The target is a DNA repair protein from Spiroplasma, or possibly one domain of it. The site is a largely hydrophobic surface of helices and loops, and the binder is a nanobody (VHH), numbered sequentially along its chain rather than by an antibody scheme. All structures and binding effects described here are computed predictions, however believable, and none has been measured.

Target sequence: MKVIFHIDMNSFFASCHQVANPHLQGKPLVVANSSRRAVVTTANYEARQLGINSSMPLYKAKEICHHLEIVKQDFDLYVDFAQKLFDFNW

Starting nanobody: QVQLVESGGGLVQVGGSLRLSCVVSGSVAVVLQIGWYRQAPGKRREMVADIKIGGSIDYAGSVKGRFTISRDNAKKTSYLQMNNVKPEDTGVYYCRLLSRGEYWGQGTQVTVSS

Predicted starting complex, target first:
Amino acid sequence: MKVIFHIDMNSFFASCHQVANPHLQGKPLVVANSSRRAVVTTANYEARQLGINSSMPLYKAKEICHHLEIVKQDFDLYVDFAQKLFDFNW
Amino acid sequence: QVQLVESGGGLVQVGGSLRLSCVVSGSVAVVLQIGWYRQAPGKRREMVADIKIGGSIDYAGSVKGRFTISRDNAKKTSYLQMNNVKPEDTGVYYCRLLSRGEYWGQGTQVTVSS
């Protein structure tokens, strides 16, 4: 069965998390790397409207939005979604 | 084992053109991003161009209009066409692939001479 997504390609990683965990939908959400001084790698539409952008230190994003949803990068999740959506392997 | 091999670097005159190639070998499940970065002596590595999943392309402001990134999926290759090169384009150019991991090539030197 072919899976069809309405995904914002500007925030593909965040969209993957929201599809996999519907409780995240409609909320300001960022994807952050796993380092000790984590930065936002992706911000969804709601987070971007609050002024949260990629490359922003995670602690600063939390100051802007106290109830910000935060998930860690999960490249296996992104690849698994992309394989279902795109017929594109190298 | 995924490997990226850049080629096509070398000496080029100001205003000239050069085409870089990045051949990907090994099994890659899906390409989330494929792109080109560069590093000049004493500077941090900076993004030059990338192609994101879904086909969108971004360029650094300093190369927009002069450089063109493309890919050939059948050949598992990304290209960076460098036109109207300037001295500030001198550096080591690296291919970057993002999939289940982050992969980098060893780099290819580009030197722009007057």
């Amino acid at each position: 069965m072919k899976v069809i997504f309405h995904i914002d390609m500007n925030s593909f990683f965040a969209s993957c998390h929201q599809v996999a965990n519907p409780h995240l939908q409609g909320k300001p959400l960022v994807v952050a790397n796993s380092s000790r001084r984590a930065v936002v790698t992706t911000a969804n539409y709601e987070a971007r409207q609050l002024g949260i952008n990629s490359s922003m230190p995670l602690y600063k994003a939390k100051e802007i939005c106290h109830h910000l949803e935060i998930v860690k990068q999960d490249f296996d999740l992104y690849v698994d979604f992309a394989q279902k959506l795109f017929d594109f392997n190298w | 084992q995924v490997q990226l091999v850049e080629s096509g670097g070398g000496l080029v005159q100001v205003g000239g053109s050069l085409r870089l190639s990045c051949v990907v070998s090994g099994s890659v499940a899906v390409v989330l991003q494929i792109g080109w970065y560069r590093q000049a002596p004493g500077k941090r590595r900076e993004m030059v161009a990338d192609i994101k999943i879904g086909g969108s392309i971004d360029y650094a402001g300093s190369v927009k209009g002069r450089f063109t990134i493309s890919r050939d999926n059948a050949k598992k290759t990304s290209y960076l066409q460098m036109n109207n090169v300037k001295p500030e384009d001198t550096g080591v150019y690296y291919c970057r692939l993002l999939s289940r991991g982050e992969y980098w090539g060893q780099g290819t030197q580009v030197t722009v001479s007057s």

The site includes target Met9, Phe12, Phe13 and a helical stretch from Phe75 to Gln83, followed by a loop from Phe86 to Trp90. Each mutant is built on and compared with the parent, the best design so far, and its replacements are dropped unless it becomes the new parent.

What does p.Ala29Met + p.Val30Ile + p.Leu32Val do to CDR1? Ala29 grazes the target around Val79 and Trp90. Val30 packs against target Val79, Ala82 and Gln83, and Leu32 against target Phe13, Tyr78 and Val79.

Result: The mutant ranks far lower, with no reliable binding pose. Methionine may crowd the target loop, or the shorter valine may fail to reach the aromatic rings, but the effects cannot be separated.

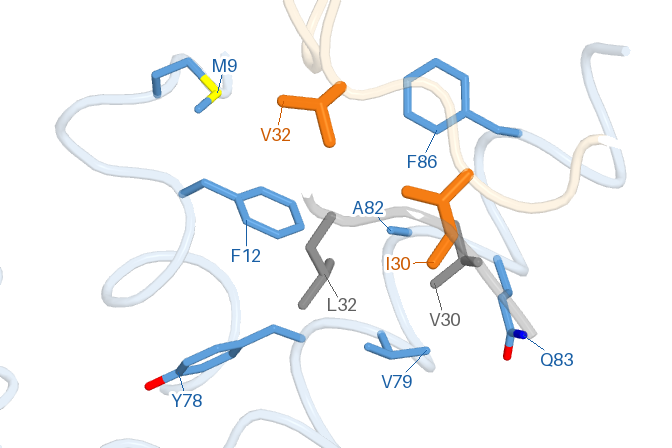
Binder p.Val30Ile and p.Leu32Val near target Tyr78, Val79 and Ala82, with old side chains gray, new ones orange and target residues blue. Dashes in these pictures mark polar contacts in a single prediction; the description keeps to bonds found in a majority of the models.

How does p.Val28Ser + p.Arg100Met fare? Val28 in CDR1 shares a backbone hydrogen bond with target Trp90. Arg100 in CDR3 forms salt bridges with target Asp76 and Asp80 and rests against Val79.

Result: The pair is predicted to be severely damaging, and no convincing complex forms. Serine retains the backbone groups, whereas methionine cannot form salt bridges, making the lost charge the likelier cause.

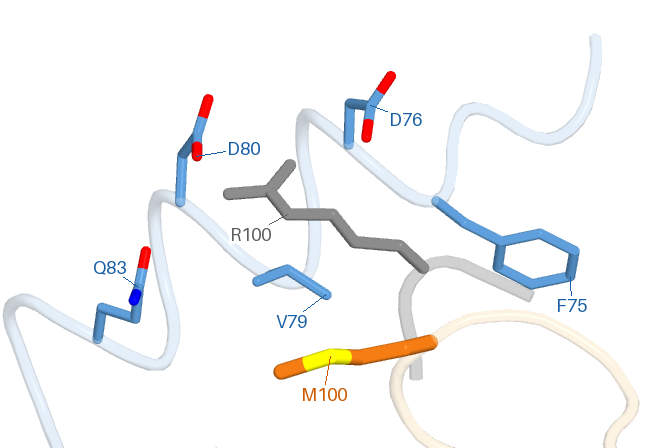
Binder p.Arg100Met, overlaid on the parent's pose, near target Asp76, Val79 and Asp80.

What follows from p.Leu32Ile + p.Arg100Glu? Leu32 lies against target Phe13, Tyr78 and Val79, while Arg100 pairs with the target's aspartates.

Result: This mutant ranks far below the parent and has no dependable pose. Glutamate would probably repel the aspartates, and isoleucine, branching nearer the backbone, may fit leucine's space poorly.

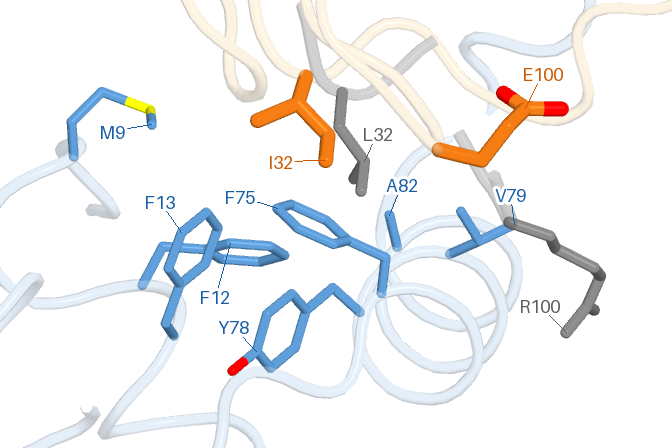
Binder p.Leu32Ile and p.Arg100Glu, with target Phe13, Phe75, Tyr78 and Val79.

What is the effect of p.Ala29Gly + p.Ile34Val in CDR1? Ala29 only brushes the target, and Ile34 packs against target Trp90.

Result: The pair is predicted to be tolerated, with about the same rank, so the parent stays. Val34 still meets target Trp90, and Gly29 makes a backbone hydrogen bond to it. Binder Val30 and Val31 gain hydrogen bonds to target Asn89 and Phe88 respectively, though Val30 leaves target Ala82. Glycine may let the backbones approach more closely, but the added bonds bring no clear gain here.

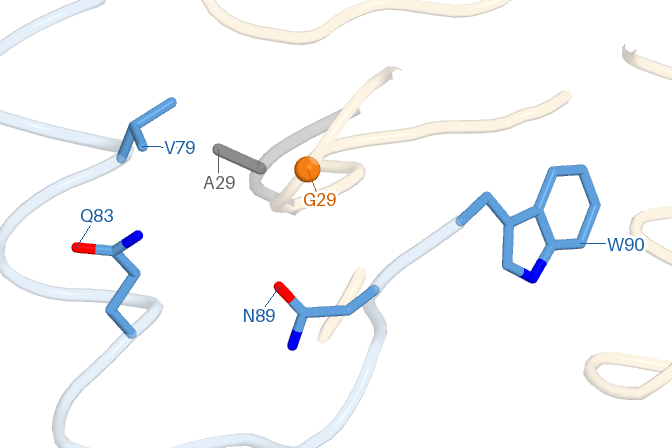
Binder p.Ala29Gly near target Gln83, Asn89 and Trp90.

How does p.Ala29Gly + p.Ile53Met compare? Ala29 has just its glancing contacts, while Ile53 in CDR2 sits against target Phe12, Ala82 and Phe86.

Result: The mutant ranks higher and becomes the parent. Gly29 again bonds to the backbone of target Trp90, and binder Val31 to that of target Phe88. Met53 keeps target Phe12 and Phe86 and trades Ala82 for Phe88, which binder Ile34 now also reaches; binder Leu32 loses target Phe13. Flexible methionine plausibly suits this aromatic cluster. Still, the gain cannot be assigned to it alone, since Val34 may have masked a benefit of glycine in the previous mutant.

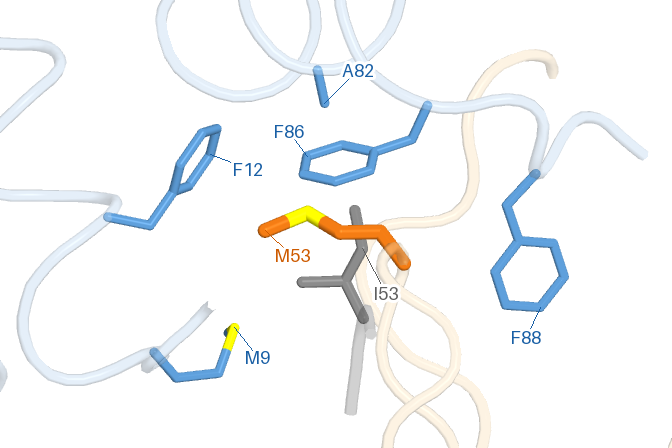
Binder p.Ile53Met among target Phe12, Phe86 and Phe88.

What happens with p.Val31Gln + p.Ser99Leu? Val31 in CDR1 packs against target Phe88 and Trp90, besides its backbone bond. Ser99 in CDR3 skims target Phe75 and Val79.

Result: The predicted damage is severe, leaving no trustworthy pose. A polar amide may be poorly accommodated between the aromatic rings, and leucine may need more room than position 99 offers.

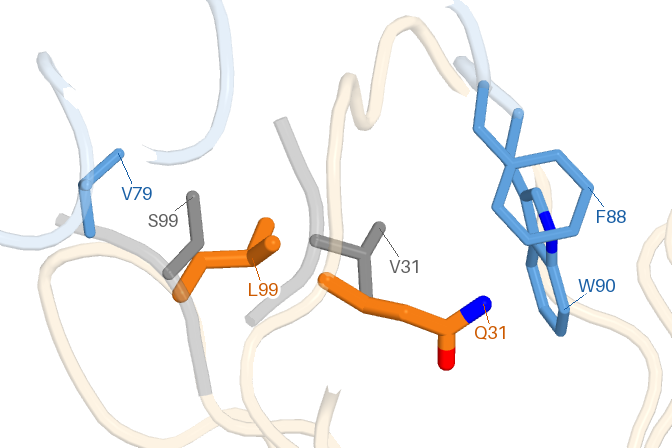
Binder p.Val31Gln and p.Ser99Leu near target Val79, Phe88 and Trp90.

Where does p.Ile34Val + p.Gly54Leu rank? Ile34 contacts target Phe88 and Trp90, and Gly54 in CDR2 makes only slight contact with target Phe86.

Result: It ranks far lower, and its placement on the target is uncertain. Val34 was tolerated earlier, albeit beside Ile53, so suspicion falls on Leu54, which could clash or strain a turn that needs glycine.

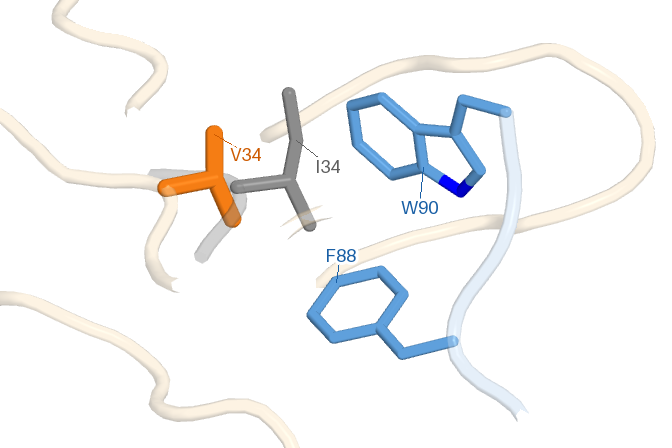
Binder p.Ile34Val beside target Phe88 and Trp90.

What does p.Gly29Gln + p.Arg100Tyr bring? Gly29 bonds to the backbone of target Trp90, and Arg100 engages target Asp76, Asp80 and Val79.

Result: The combination is predicted to be highly damaging, with no settled pose. Tyrosine cannot supply the positive charge, and a side chain as long as glutamine may push the backbones apart. Either could explain the drop.

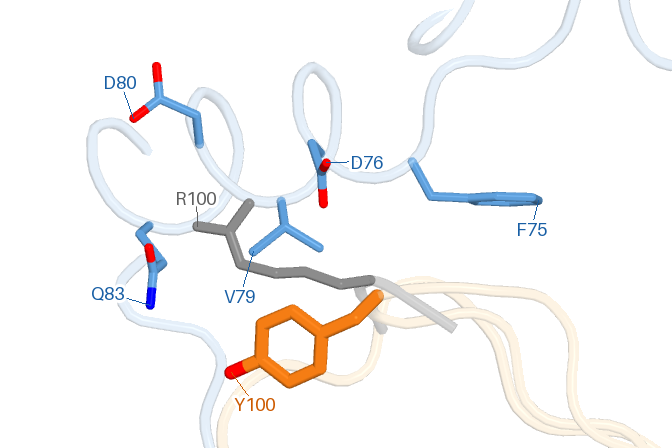
Binder p.Arg100Tyr near target Asp76, Val79 and Asp80.

How does CDR3 respond to p.Leu97Tyr + p.Leu98Ile? Leu97 rests on target Trp90 and Leu98 on target Phe75.

Result: The mutant falls far below the parent and yields no credible complex. Tyrosine may be too bulky beside the tryptophan, or isoleucine's early branch may disturb the binder loop.

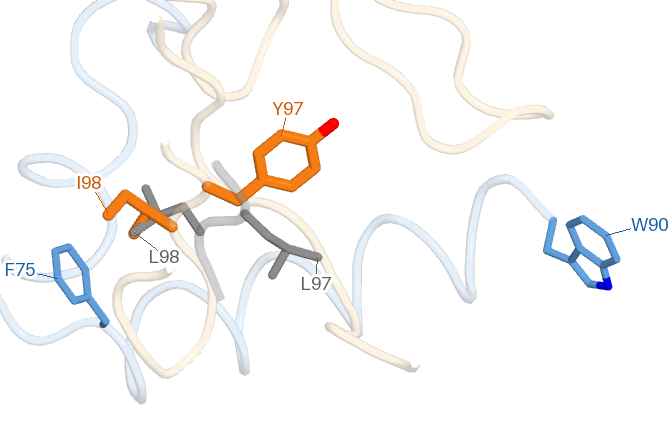
Binder p.Leu97Tyr and p.Leu98Ile with target Phe75 and Trp90.

What comes of p.Gln33Trp + p.Leu97Tyr + p.Leu98Trp? Gln33 in CDR1 has no consistent partner on the target, while the leucines contact target Trp90 and Phe75.

Result: These replacements rank far lower, without a reliable pose. Tyr97 is shared with the previous mutant, which makes it a suspect, although either tryptophan might also fit poorly.

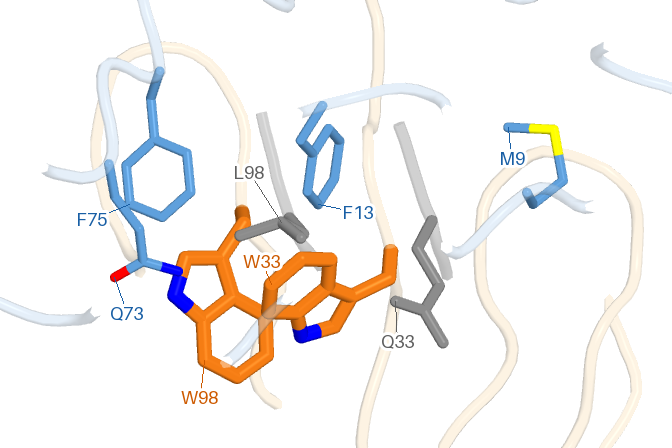
Binder p.Gln33Trp and p.Leu98Trp near target Met9, Phe13 and Phe75.

What is the outcome of p.Val30Leu + p.Met53Tyr? Val30 packs against target Val79 and Gln83 and has a backbone hydrogen bond to Asn89. Met53 lies among target Phe12, Phe86 and Phe88.

Result: Heavy damage is predicted, and no clear binding arrangement emerges. A rigid, hydroxyl-bearing ring may not fit the cluster as isoleucine and methionine do, though leucine's shape at position 30 could also contribute.

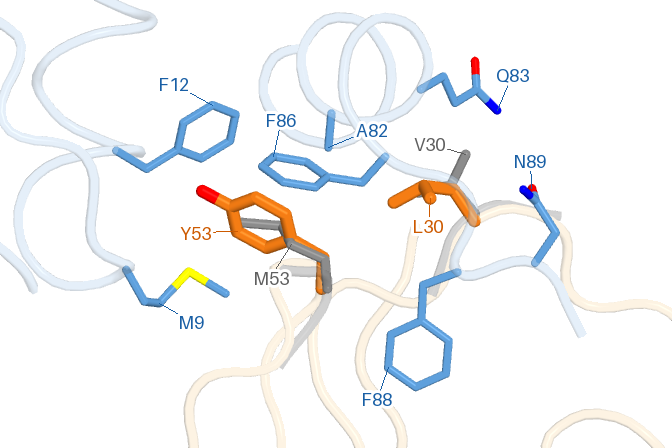
Binder p.Val30Leu and p.Met53Tyr with target Phe12, Gln83, Phe86 and Phe88.

How does p.Gly26Tyr + p.Lys52Asp perform? Both positions lie at the margin: Gly26 in CDR1 grazes target Trp90, and Lys52 in CDR2 grazes target Met9 and Phe88.

Result: The pair is predicted to be advantageous, and both replacements enter the new parent. Tyr26 has no lasting target contact, while Asp52 and neighboring Met53 now pack against target Met9. The shorter side chain may let CDR2 settle closer, but the contacts explain little of the gain.

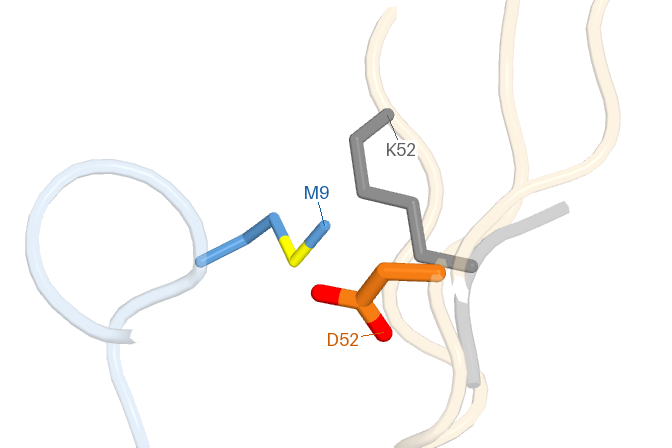
Binder p.Lys52Asp beside target Met9.

What changes with p.Gln33Phe + p.Leu98Arg? In this parent, Gln33 packs against target Met9, and Leu98 against target Phe13 and Phe75.

Result: The rank is essentially unchanged, and the parent is kept. Phe33 touches target Met9 and Phe13, while Arg98 retains only Phe75, perhaps through its long aliphatic stem. Binder Leu32 exchanges target Tyr78 for Phe75. Gains and losses in packing may roughly cancel.

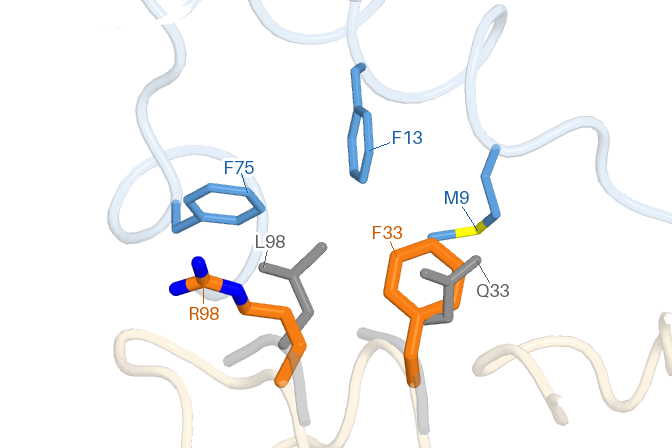
Binder p.Gln33Phe and p.Leu98Arg with target Met9, Phe13 and Phe75.

What does p.Leu32Arg + p.Leu98Ile do? Leu32 sits against target Phe13, Tyr78 and Val79, and Leu98 against target Phe13 and Phe75.

Result: The mutant ranks far lower and lacks a believable pose. Burying a charge in this hydrophobic patch would probably be costly. However, Ile98 also appeared in an earlier low-ranking mutant, so either may be responsible.

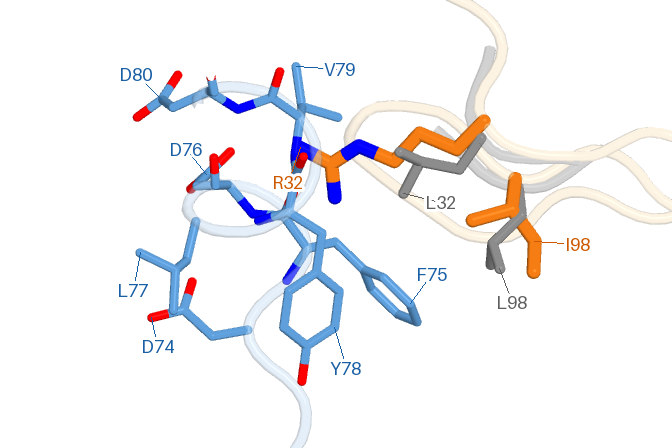
Binder p.Leu32Arg and p.Leu98Ile, overlaid on the parent's pose, near target Phe75, Tyr78 and Val79.

How does p.Tyr26Gly + p.Val30Ala + p.Leu98Arg fare? Tyr26 has no regular target partner, Val30 contacts target Val79 and Gln83, and Leu98 contacts target Phe13 and Phe75.

Result: This mutant ranks higher and takes over as parent. Ala30 keeps valine's contacts, adds target Ala82 and makes a backbone hydrogen bond to target Asn89. Arg98 rests on target Phe75, as does binder Leu32, and the restored Gly26 brushes target Trp90. Framework Asn73 gains a hydrogen bond to the backbone of target Asp87. Alanine may let CDR1 sit closer to the helix, though no replacement is isolated.

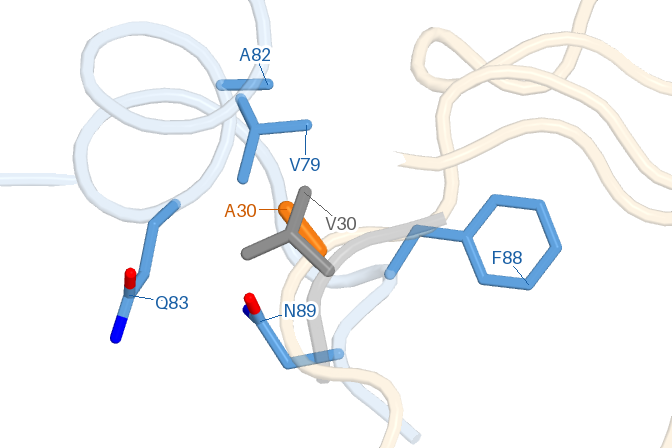
Binder p.Val30Ala near target Val79, Ala82, Gln83 and Asn89.

What follows from p.Gly29Ile + p.Asp52Tyr? Gly29 holds its backbone bond to target Trp90, and Asp52 lightly touches target Ile7, Asp8, Met9 and Phe88.

Result: The pair is predicted to be very damaging, with no secure pose. Like methionine and glutamine before it, isoleucine at position 29 may obstruct the backbone pairing, although a poor fit of Tyr52 cannot be excluded.

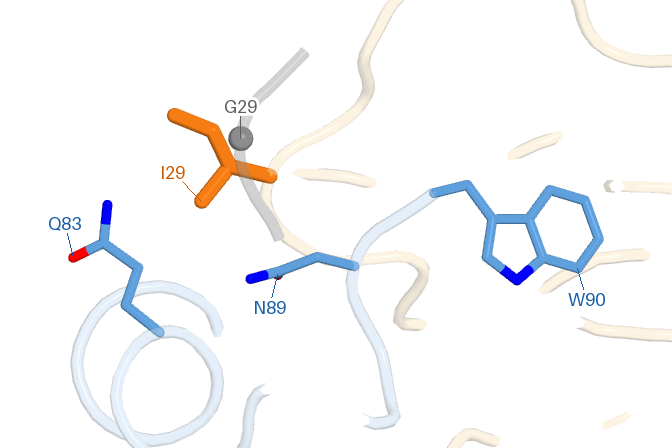
Binder p.Gly29Ile near target Gln83, Asn89 and Trp90.

What is the effect of p.Gly26Gln + p.Ala30Glu + p.Ser99Ala? Gly26 grazes target Trp90, and Ser99 grazes target Phe75 and Val79. Ala30 packs against target Val79, Ala82 and Gln83 and bonds to Asn89.

Result: The set is predicted to be tolerated, ranking about level, and is not carried forward. Gln26 finds no steady partner, and Ala99 keeps serine's light contacts. Glu30 gives up target Val79 and Asn89 but packs against Phe88 and bonds to its backbone, while framework Lys76 bonds to the backbone of target Trp90. Position 30 evidently accepts a longer side chain, perhaps because new contacts offset those lost.

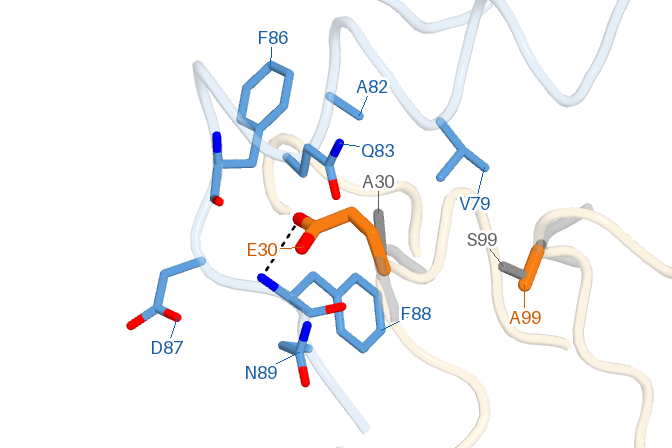
Binder p.Ala30Glu and p.Ser99Ala with target Ala82, Gln83 and Phe88.

The best design overall carries p.Ala29Gly + p.Val30Ala + p.Lys52Asp + p.Ile53Met + p.Leu98Arg. It ranks far higher than the starting nanobody, and its interface is predicted with moderate confidence.

Final nanobody: QVQLVESGGGLVQVGGSLRLSCVVSGSVGAVLQIGWYRQAPGKRREMVADIDMGGSIDYAGSVKGRFTISRDNAKKTSYLQMNNVKPEDTGVYYCRLRSRGEYWGQGTQVTVSS

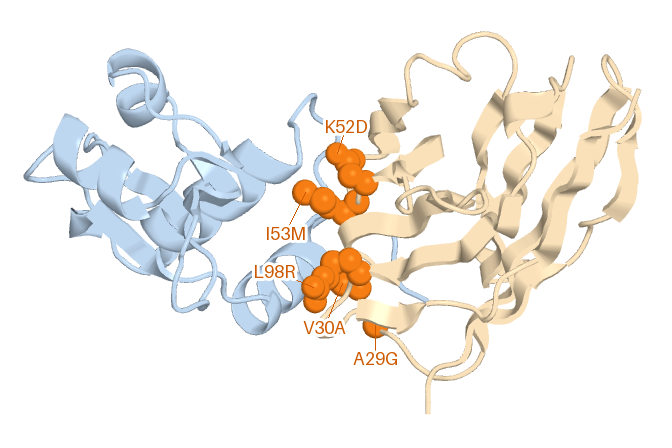
The whole final complex, with the target pale blue, the binder pale orange and side chains that differ from the start as orange spheres.

For this target, the predictions favor a CDR1 that pairs backbone to backbone with target Phe88 to Trp90, through binder positions 28 to 31, with glycine at 29 and alanine at 30. Binder Val24, Val31, Ile34, Asn73, Lys76 and Leu97 surround target Trp90. They also favor flexible, hydrophobic Met53 against target Met9, Phe12 and Phe86, Leu32 against target Phe13, Phe75, Tyr78 and Val79, and positively charged Arg100 facing target Asp76 and Asp80. There is more freedom at binder positions 26 and 30, and position 98 accepts leucine or arginine against target Phe75.

The predictions argue against side chains larger than alanine at binder position 29, replacing Leu32, or removing the charge at 100. Glutamine at 31, tyrosine at 52, 53 or 97, leucine at 54 or 99, and isoleucine at 98 also look risky. Each of these was tried only alongside other replacements, so the individual warnings remain inferences.